The target is a globin from Photobacterium, or possibly one domain of it, and the binder is a nanobody.

Target sequence: MDTQEVFNNSYQRCLRDPQFFYTFYDIFWQKDDKFRQMFANTDMSKQIKMLKLSIVMLMLSTTSKESRELFNNYAERHGPGGLNVAPLDFDIWLDSLLETVAQTDPLYNDNIDTAWRHCFANGLAMMKAACDAKTAHRPLYEI

Starting nanobody: EVQLVESGGGLVQAGGSLRLSCVASGINLEYHALAWYRQPPGNERDWVATIFFTFKFYADSVKGRFTVSRDNAKNTLYLQMNSLEPEDTATYYCWDFINDIWGQGTLVTVSS

Modelled complex:
């Protein structure tokens, strides 16, 4: 089964719920108060746009060398230099996202969970590696 | 206001070709992730292809037959469909990832 097809169709089902992104942030912020504080000065509309862009950029990381290079530029600009982001924070982010999918996608199952995780695996590994990099400081929500 | 308008659908014989267009207004397509979806009669919408910058992604069912592209000067997204099969019969929609905006759709009917 095509992982990208499973992911894209699941994402579209989730988007039928206009609260999908708000549910994600409710779950994510409850994991640790520092996550709420990271976005305290950014309105929800901008935060949702940044989340949507992050989802697209992570999906791109698994497809080609050129898309990984584009993602590397994104990760270097949005790495942890200006934010107090640890590698474990990306795991919590992904788990919060999949918890949201589980609540939202009426067809949710292990295949869907695996497809989302597989689509993001390389991109998240690259973001975690960038946490140790000396790169330009730009918050994840600024694009 | 952001709008997406599809065109180019129609009736085609199996083995034939069509090119669909999606003209955008209110956004600059160059900086957006854009997708084609299709909805077969009586079924859910299915992902077909995505383009972001120069990167292109396809569902397995259309790889090698369909090509997504963009003309930035015309702010238009294209789907070139070759070697069409009756199973490709659907209403085709373009979609913008960031704004979550759909076009009205364009019907493609592939006769056997």
């Amino acid at each position: 089964m095509d992982t990208q097809e499973v992911f894209n169709n699941s994402y579209q089902r989730c988007l039928r719920d206009p609260q999908f992104f708000y549910t994600f942030y409710d779950i994510f912020w409850q994991k640790d108060d520092k996550f709420r504080q990271m976005f305290a000065n950014t309105d929800m509309s901008k935060q949702i746009k940044m989340l949507k862009l992050s989802i697209v950029m992570l999906m791109l990381s698994t497809t080609s060398k050129e898309s990984r290079e584009l993602f590397n530029n994104y990760a270097e600009r949005h790495g942890p230099g200006g934010l107090n982001v640890a590698p474990l924070d990306f795991d919590i982010w992904l788990d919060s996202l999949l918890e949201t999918v589980a609540q939202t996608d009426p067809l949710y199952n292990d295949n869907i969970d695996t497809a989302w995780r597989h689509c993001f695996a390389n991109g998240l590994a690259m973001m975690k590696a960038a946490c140790d990099a000396k790169t330009a400081h730009r918050p994840l929500y600024e694009i | 206001e952001v709008q997406l308008v599809e065109s180019g659908g129609g009736l085609v014989q199996a083995g034939g070709s069509l090119r669909l267009s999606c003209v955008a207004s209110g956004i600059n397509l160059e900086y957006h992730a854009l997708a084609w979806y299709r909805q077969p009669p009586g079924n859910e919408r299915d992902w077909v292809a995505t383009i972001f910058f120069t990167f292109k992604f396809y569902a397995d069912s259309v790889k090698g037959r369909f090509t997504v592209s963009r003309d930035n000067a015309k702010n238009t997204l294209y789907l070139q469909m070759n070697s069409l099969e009756p199973e490709d019969t659907a209403t085709y929609y373009c979609w913008d990832f960031i704004n979550d905006i759909w076009g009205q759709g364009t019907l493609v009917t592939v006769s056997s």

The site is almost entirely helical. It includes a nonpolar patch (Leu53, Val56, Met57, Met59, Leu60 and Leu70), the nearby Lys49 and Lys52, and a more polar stretch from Asp2 to Arg16. Numbering runs sequentially along each chain, without an antibody scheme. All structures and binding outcomes here are computed predictions, not measurements.

What does A33P do in the nanobody's CDR1? The mutant is predicted to bind more tightly and becomes the best design so far. Proline rests against the target's Val56, as alanine does, and the binder's Phe52 gains contact with the target's Leu53. The rigid ring may steady the loop against the nonpolar patch.

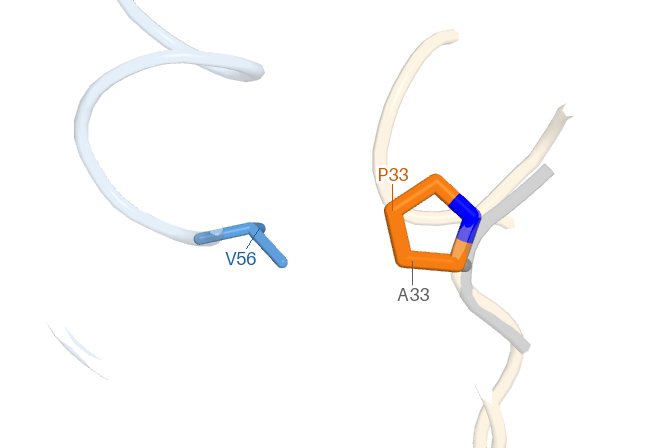
A33P beside the target's Val56, with the old side chain gray, the new one orange and target residues blue. Each close-up shows one of several predicted models, with close polar atoms joined by dashes; the text goes by what most predictions agree on, which may be fewer bonds.

How does N99E fare in CDR3? Predicted binding is essentially unchanged, so Asn99 stays. Asparagine only grazes the target's Lys49 and Lys52, whereas glutamate forms a salt bridge with Lys49. Such a pair may gain little because both charges are already well served by water.

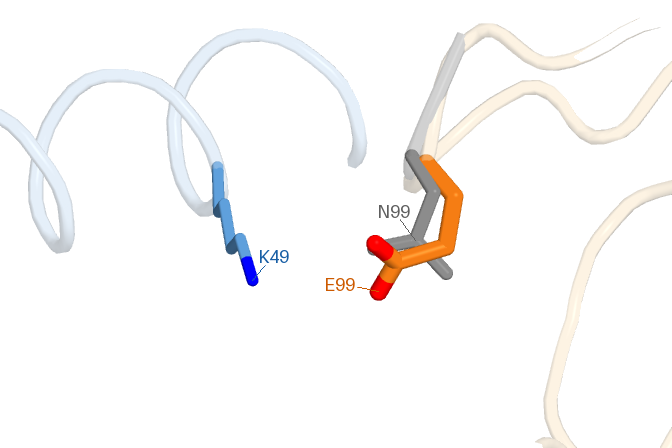
N99E with the target's Lys49.

What happens with F52Y in CDR2? It is predicted to be tolerated, without benefit, and is not kept. Either ring lies against the target's Leu53, Met57 and Leu60, so the added hydroxyl seems to leave the packing intact.

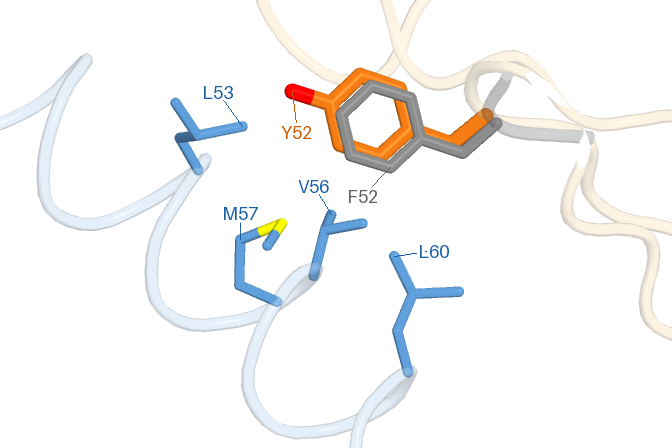
F52Y among the target's Leu53, Val56, Met57 and Leu60.

What about N99D in CDR3? Predicted binding stays about level, and the mutation is set aside. Like asparagine, aspartate merely brushes the target's Lys49 and Lys52. Neither acid helps, which suggests that negative charge at this position matters little.

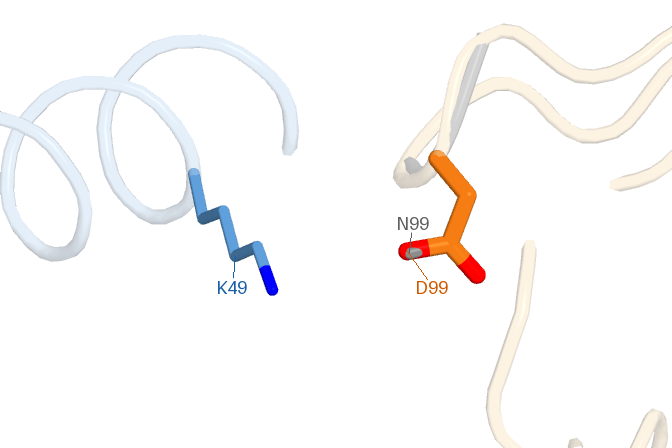
N99D near the target's Lys49.

How does the design respond to T50V in CDR2? The mutant is predicted to bind far more weakly and is dropped. Threonine hardly reaches the target's Asn8, while valine packs against its Met59, and the binder's Pro33 gains the target's Leu53. These contacts do not explain the loss. As the side chains are similar in shape, threonine's hydroxyl may matter.

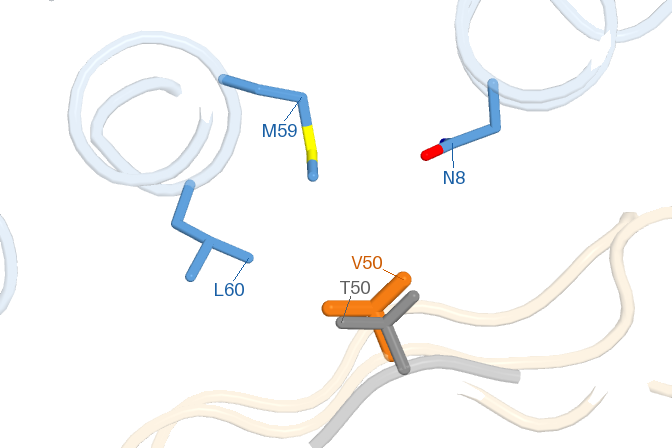
T50V with the target's Asn8, Met59 and Leu60.

What is the effect of F55V in CDR2? It is predicted to be advantageous and joins A33P in the best design so far. Valine keeps phenylalanine's contacts with the target's Glu66, Ser67 and Leu70 and adds Leu60. The binder's Phe57 gains the target's Met59, though its Phe52 loses the target's Leu53. A compact side chain may let the loop settle closer.

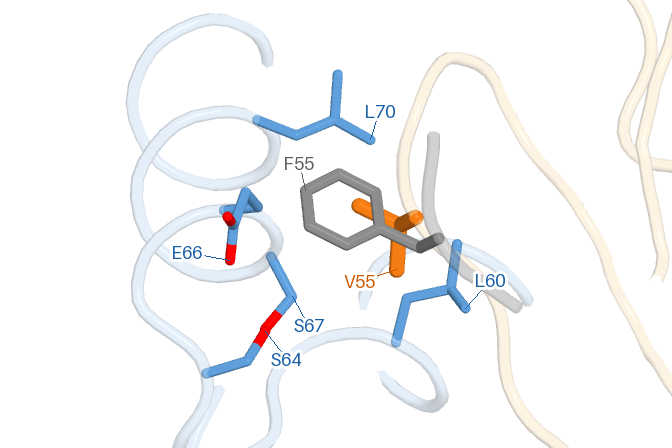
F55V with the target's Leu60, Ser64, Glu66, Ser67 and Leu70.

Does I98L in CDR3 make a difference? It is predicted to be neutral, so isoleucine remains. Both residues pack against the target's Leu53 and hydrogen-bond through their backbone to its Lys52, while the binder's Phe52 regains Leu53 in the mutant. Either branching pattern appears to fit.

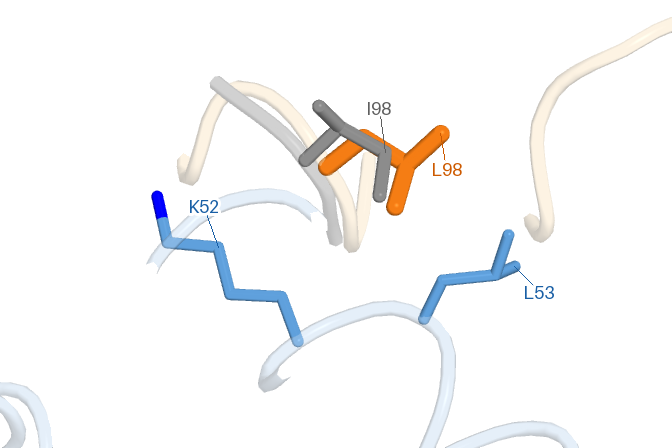
I98L beside the target's Lys52 and Leu53.

What follows from F52N in CDR2? Much weaker binding is predicted, and Phe52 is retained. The ring covers the target's Met57, Leu60 and Leu70, whereas asparagine keeps only Leu60 and hydrogen-bonds to Ser67. The binder's Pro33 gains the target's Leu60, but its Val55, Phe57 and Asp60 lose contacts. A small polar group is probably a poor substitute for a ring on this greasy surface.

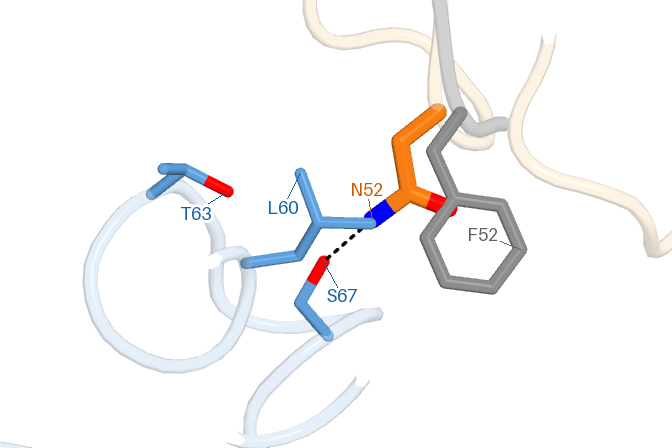
F52N with the target's Leu60, Thr63 and Ser67, the old binder laid onto the new pose.

How do F53I in CDR2 and D100W in CDR3 fare together? The pair is predicted to be severely damaging and is discarded. Isoleucine keeps phenylalanine's contact with the target's Leu70. Aspartate scarcely meets the target's Leu15, while tryptophan presses against Leu15, Phe21 and Lys52. The binder's Tyr37 trades its hydrogen bond to the target's Asn8 backbone for one to Gln12, and the binder's Val55 and Phe57 lose packing. Tryptophan's bulk may disturb the fit, but neither mutation can be blamed alone.

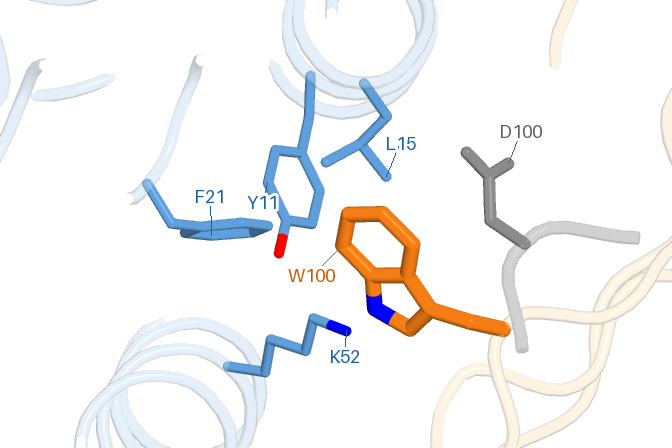
D100W with the target's Tyr11, Leu15, Phe21 and Lys52.

What comes of pairing F52Q in CDR2 with D100Y in CDR3? This mutant is predicted to bind far more weakly and is not adopted. It has no reliable modelled pose, so its contacts are unknown. Losing the ring that covers the target's Met57, Leu60 and Leu70 echoes F52N, though tyrosine in place of the lightly engaged Asp100 may also contribute.

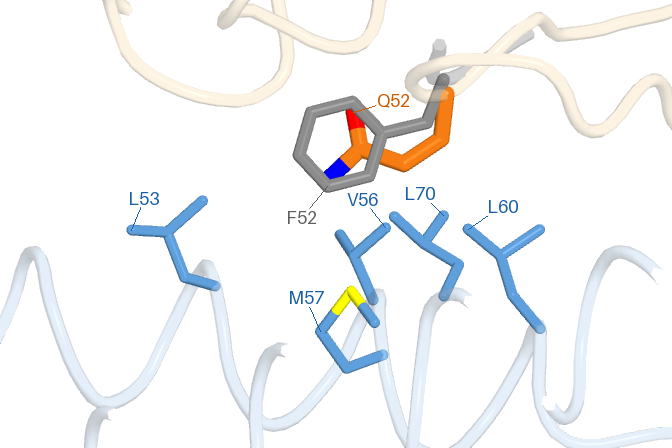
F52Q with the target's Leu53, Val56, Met57, Leu60 and Leu70, the mutant laid onto the earlier design's pose.

What does I98Y do in CDR3? It is predicted to be highly damaging, so Ile98 stays. Isoleucine packs against the target's Leu53 and makes a backbone hydrogen bond to its Lys52, but the mutant cannot be placed with confidence. Since leucine is tolerated, tyrosine may be too large or too polar here.

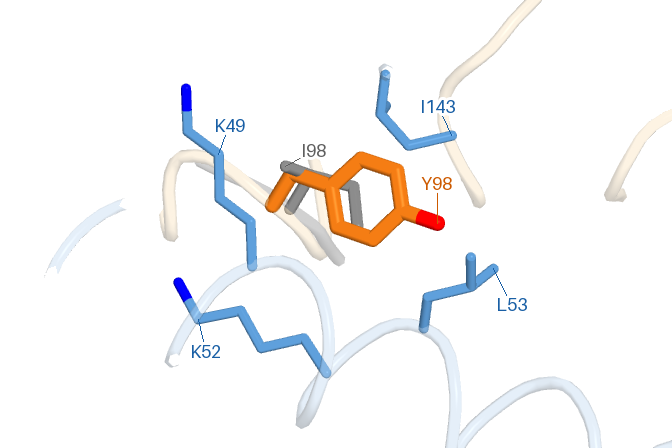
I98Y with the target's Lys49, Lys52, Leu53 and Ile143.

How does F53L in CDR2 compare? Predicted binding is much the same, and phenylalanine is kept. Both side chains lean on the target's Leu70, and the binder's Phe52 picks up the target's Leu53. This contact apparently does not require a ring.

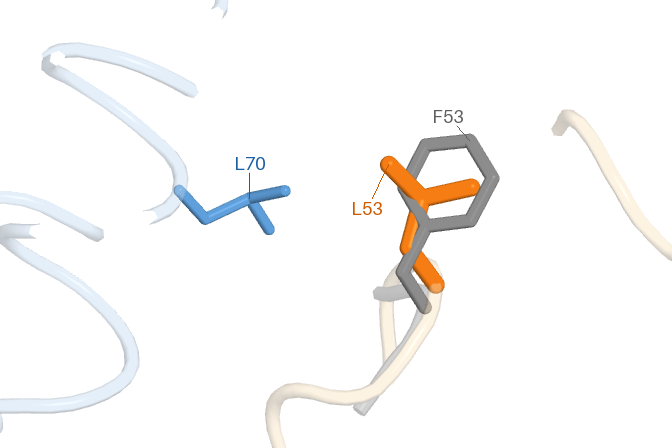
F53L against the target's Leu70.

What is the result of F97L in CDR3? The mutant is predicted to bind more weakly and is left behind. Phenylalanine contacts the target's Tyr11 and Val56. Leucine keeps Tyr11 but exchanges Val56 for Leu15 and Lys52, with a backbone hydrogen bond to the lysine. The nanobody shifts: its Tyr31 reaches the target's Leu70 and Arg77, while its Tyr37 loses the target's Asn8 and Gln12, and its Trp47 loses Gln4. The ring may therefore help hold the whole binder in position.

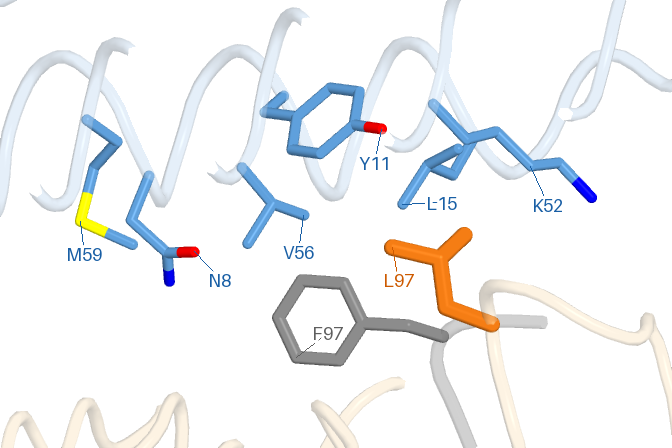
F97L with the target's Asn8, Tyr11, Leu15, Lys52, Val56 and Met59.

What happens when F52Y in CDR2 accompanies D100T in CDR3? Tighter binding is predicted, and both enter the best design so far. Tyrosine keeps the target's Met57, Leu60 and Leu70 and adds Leu53. Where aspartate only skims the target's Leu15, threonine packs against its Lys52 and hydrogen-bonds to it. The binder's Val55 loses the target's Leu60, and its Trp95 loses Tyr11. The earlier neutral result for F52Y points toward threonine, but that design lacked F55V, so the credit remains uncertain.

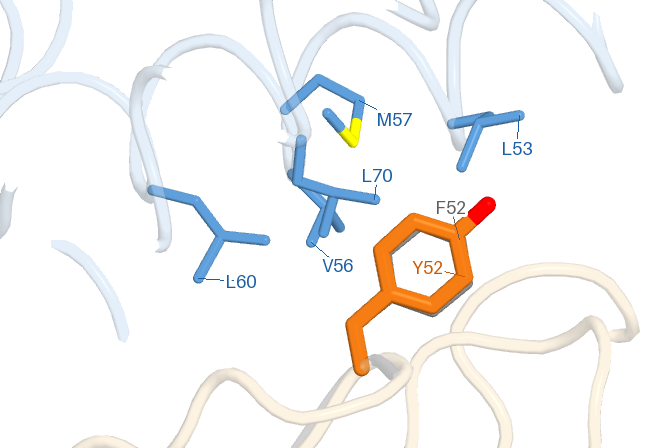
F52Y among the target's Leu53, Val56, Met57, Leu60 and Leu70.

How does F57A fare in CDR2? It is predicted to be advantageous and is carried forward. Phenylalanine packs against the target's Gln4 and Leu60, while alanine makes only glancing contact with these and Thr63. The binder's Thr50 now meets the target's Met59, and its Val55 regains the target's Leu60 as Tyr52 loses it. Removing the ring may give neighboring residues room to seat better.

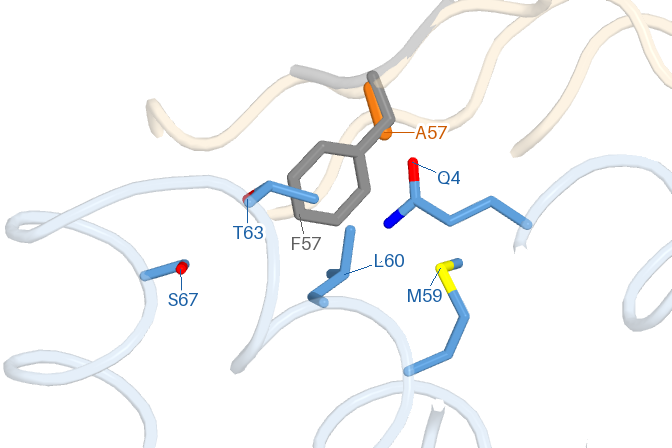
F57A with the target's Gln4, Met59, Leu60, Thr63 and Ser67.

The best design overall carries A33P, F52Y, F55V, F57A and D100T. It is predicted to bind far more tightly than the starting nanobody, with a confidently modelled interface.

Final sequence: EVQLVESGGGLVQAGGSLRLSCVASGINLEYHPLAWYRQPPGNERDWVATIYFTVKAYADSVKGRFTVSRDNAKNTLYLQMNSLEPEDTATYYCWDFINTIWGQGTLVTVSS

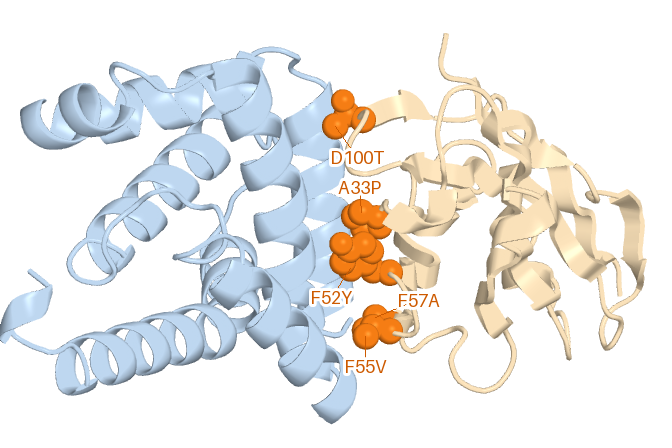
The final complex, with the target pale blue, the binder pale orange and side chains that differ from the start as orange spheres.

The predictions favor a binder that covers the target's nonpolar patch with side chains of well-matched size. Binder position 52 prefers an aromatic ring over the target's Leu53, Met57 and Leu70, supported by proline at 33, a compact valine at 55 and a small alanine at 57. Position 53 accepts phenylalanine or leucine. In CDR3, the predictions favor phenylalanine at 97 against the target's Tyr11 and Val56, and isoleucine or leucine at 98. Threonine at 100 engages the target's Lys52, though its benefit is seen only alongside Tyr52. The binder's Tyr37, Glu44, Trp47, Trp95 and Trp102 meet the target's more polar stretch, but their importance is untested.

Substitutions to avoid, by these predictions, are valine at binder position 50, a polar amide at 52, leucine at 97 and tyrosine at 98. Large rings at 100 are suspect, although never tried alone, and an acid at 99 brings no predicted gain.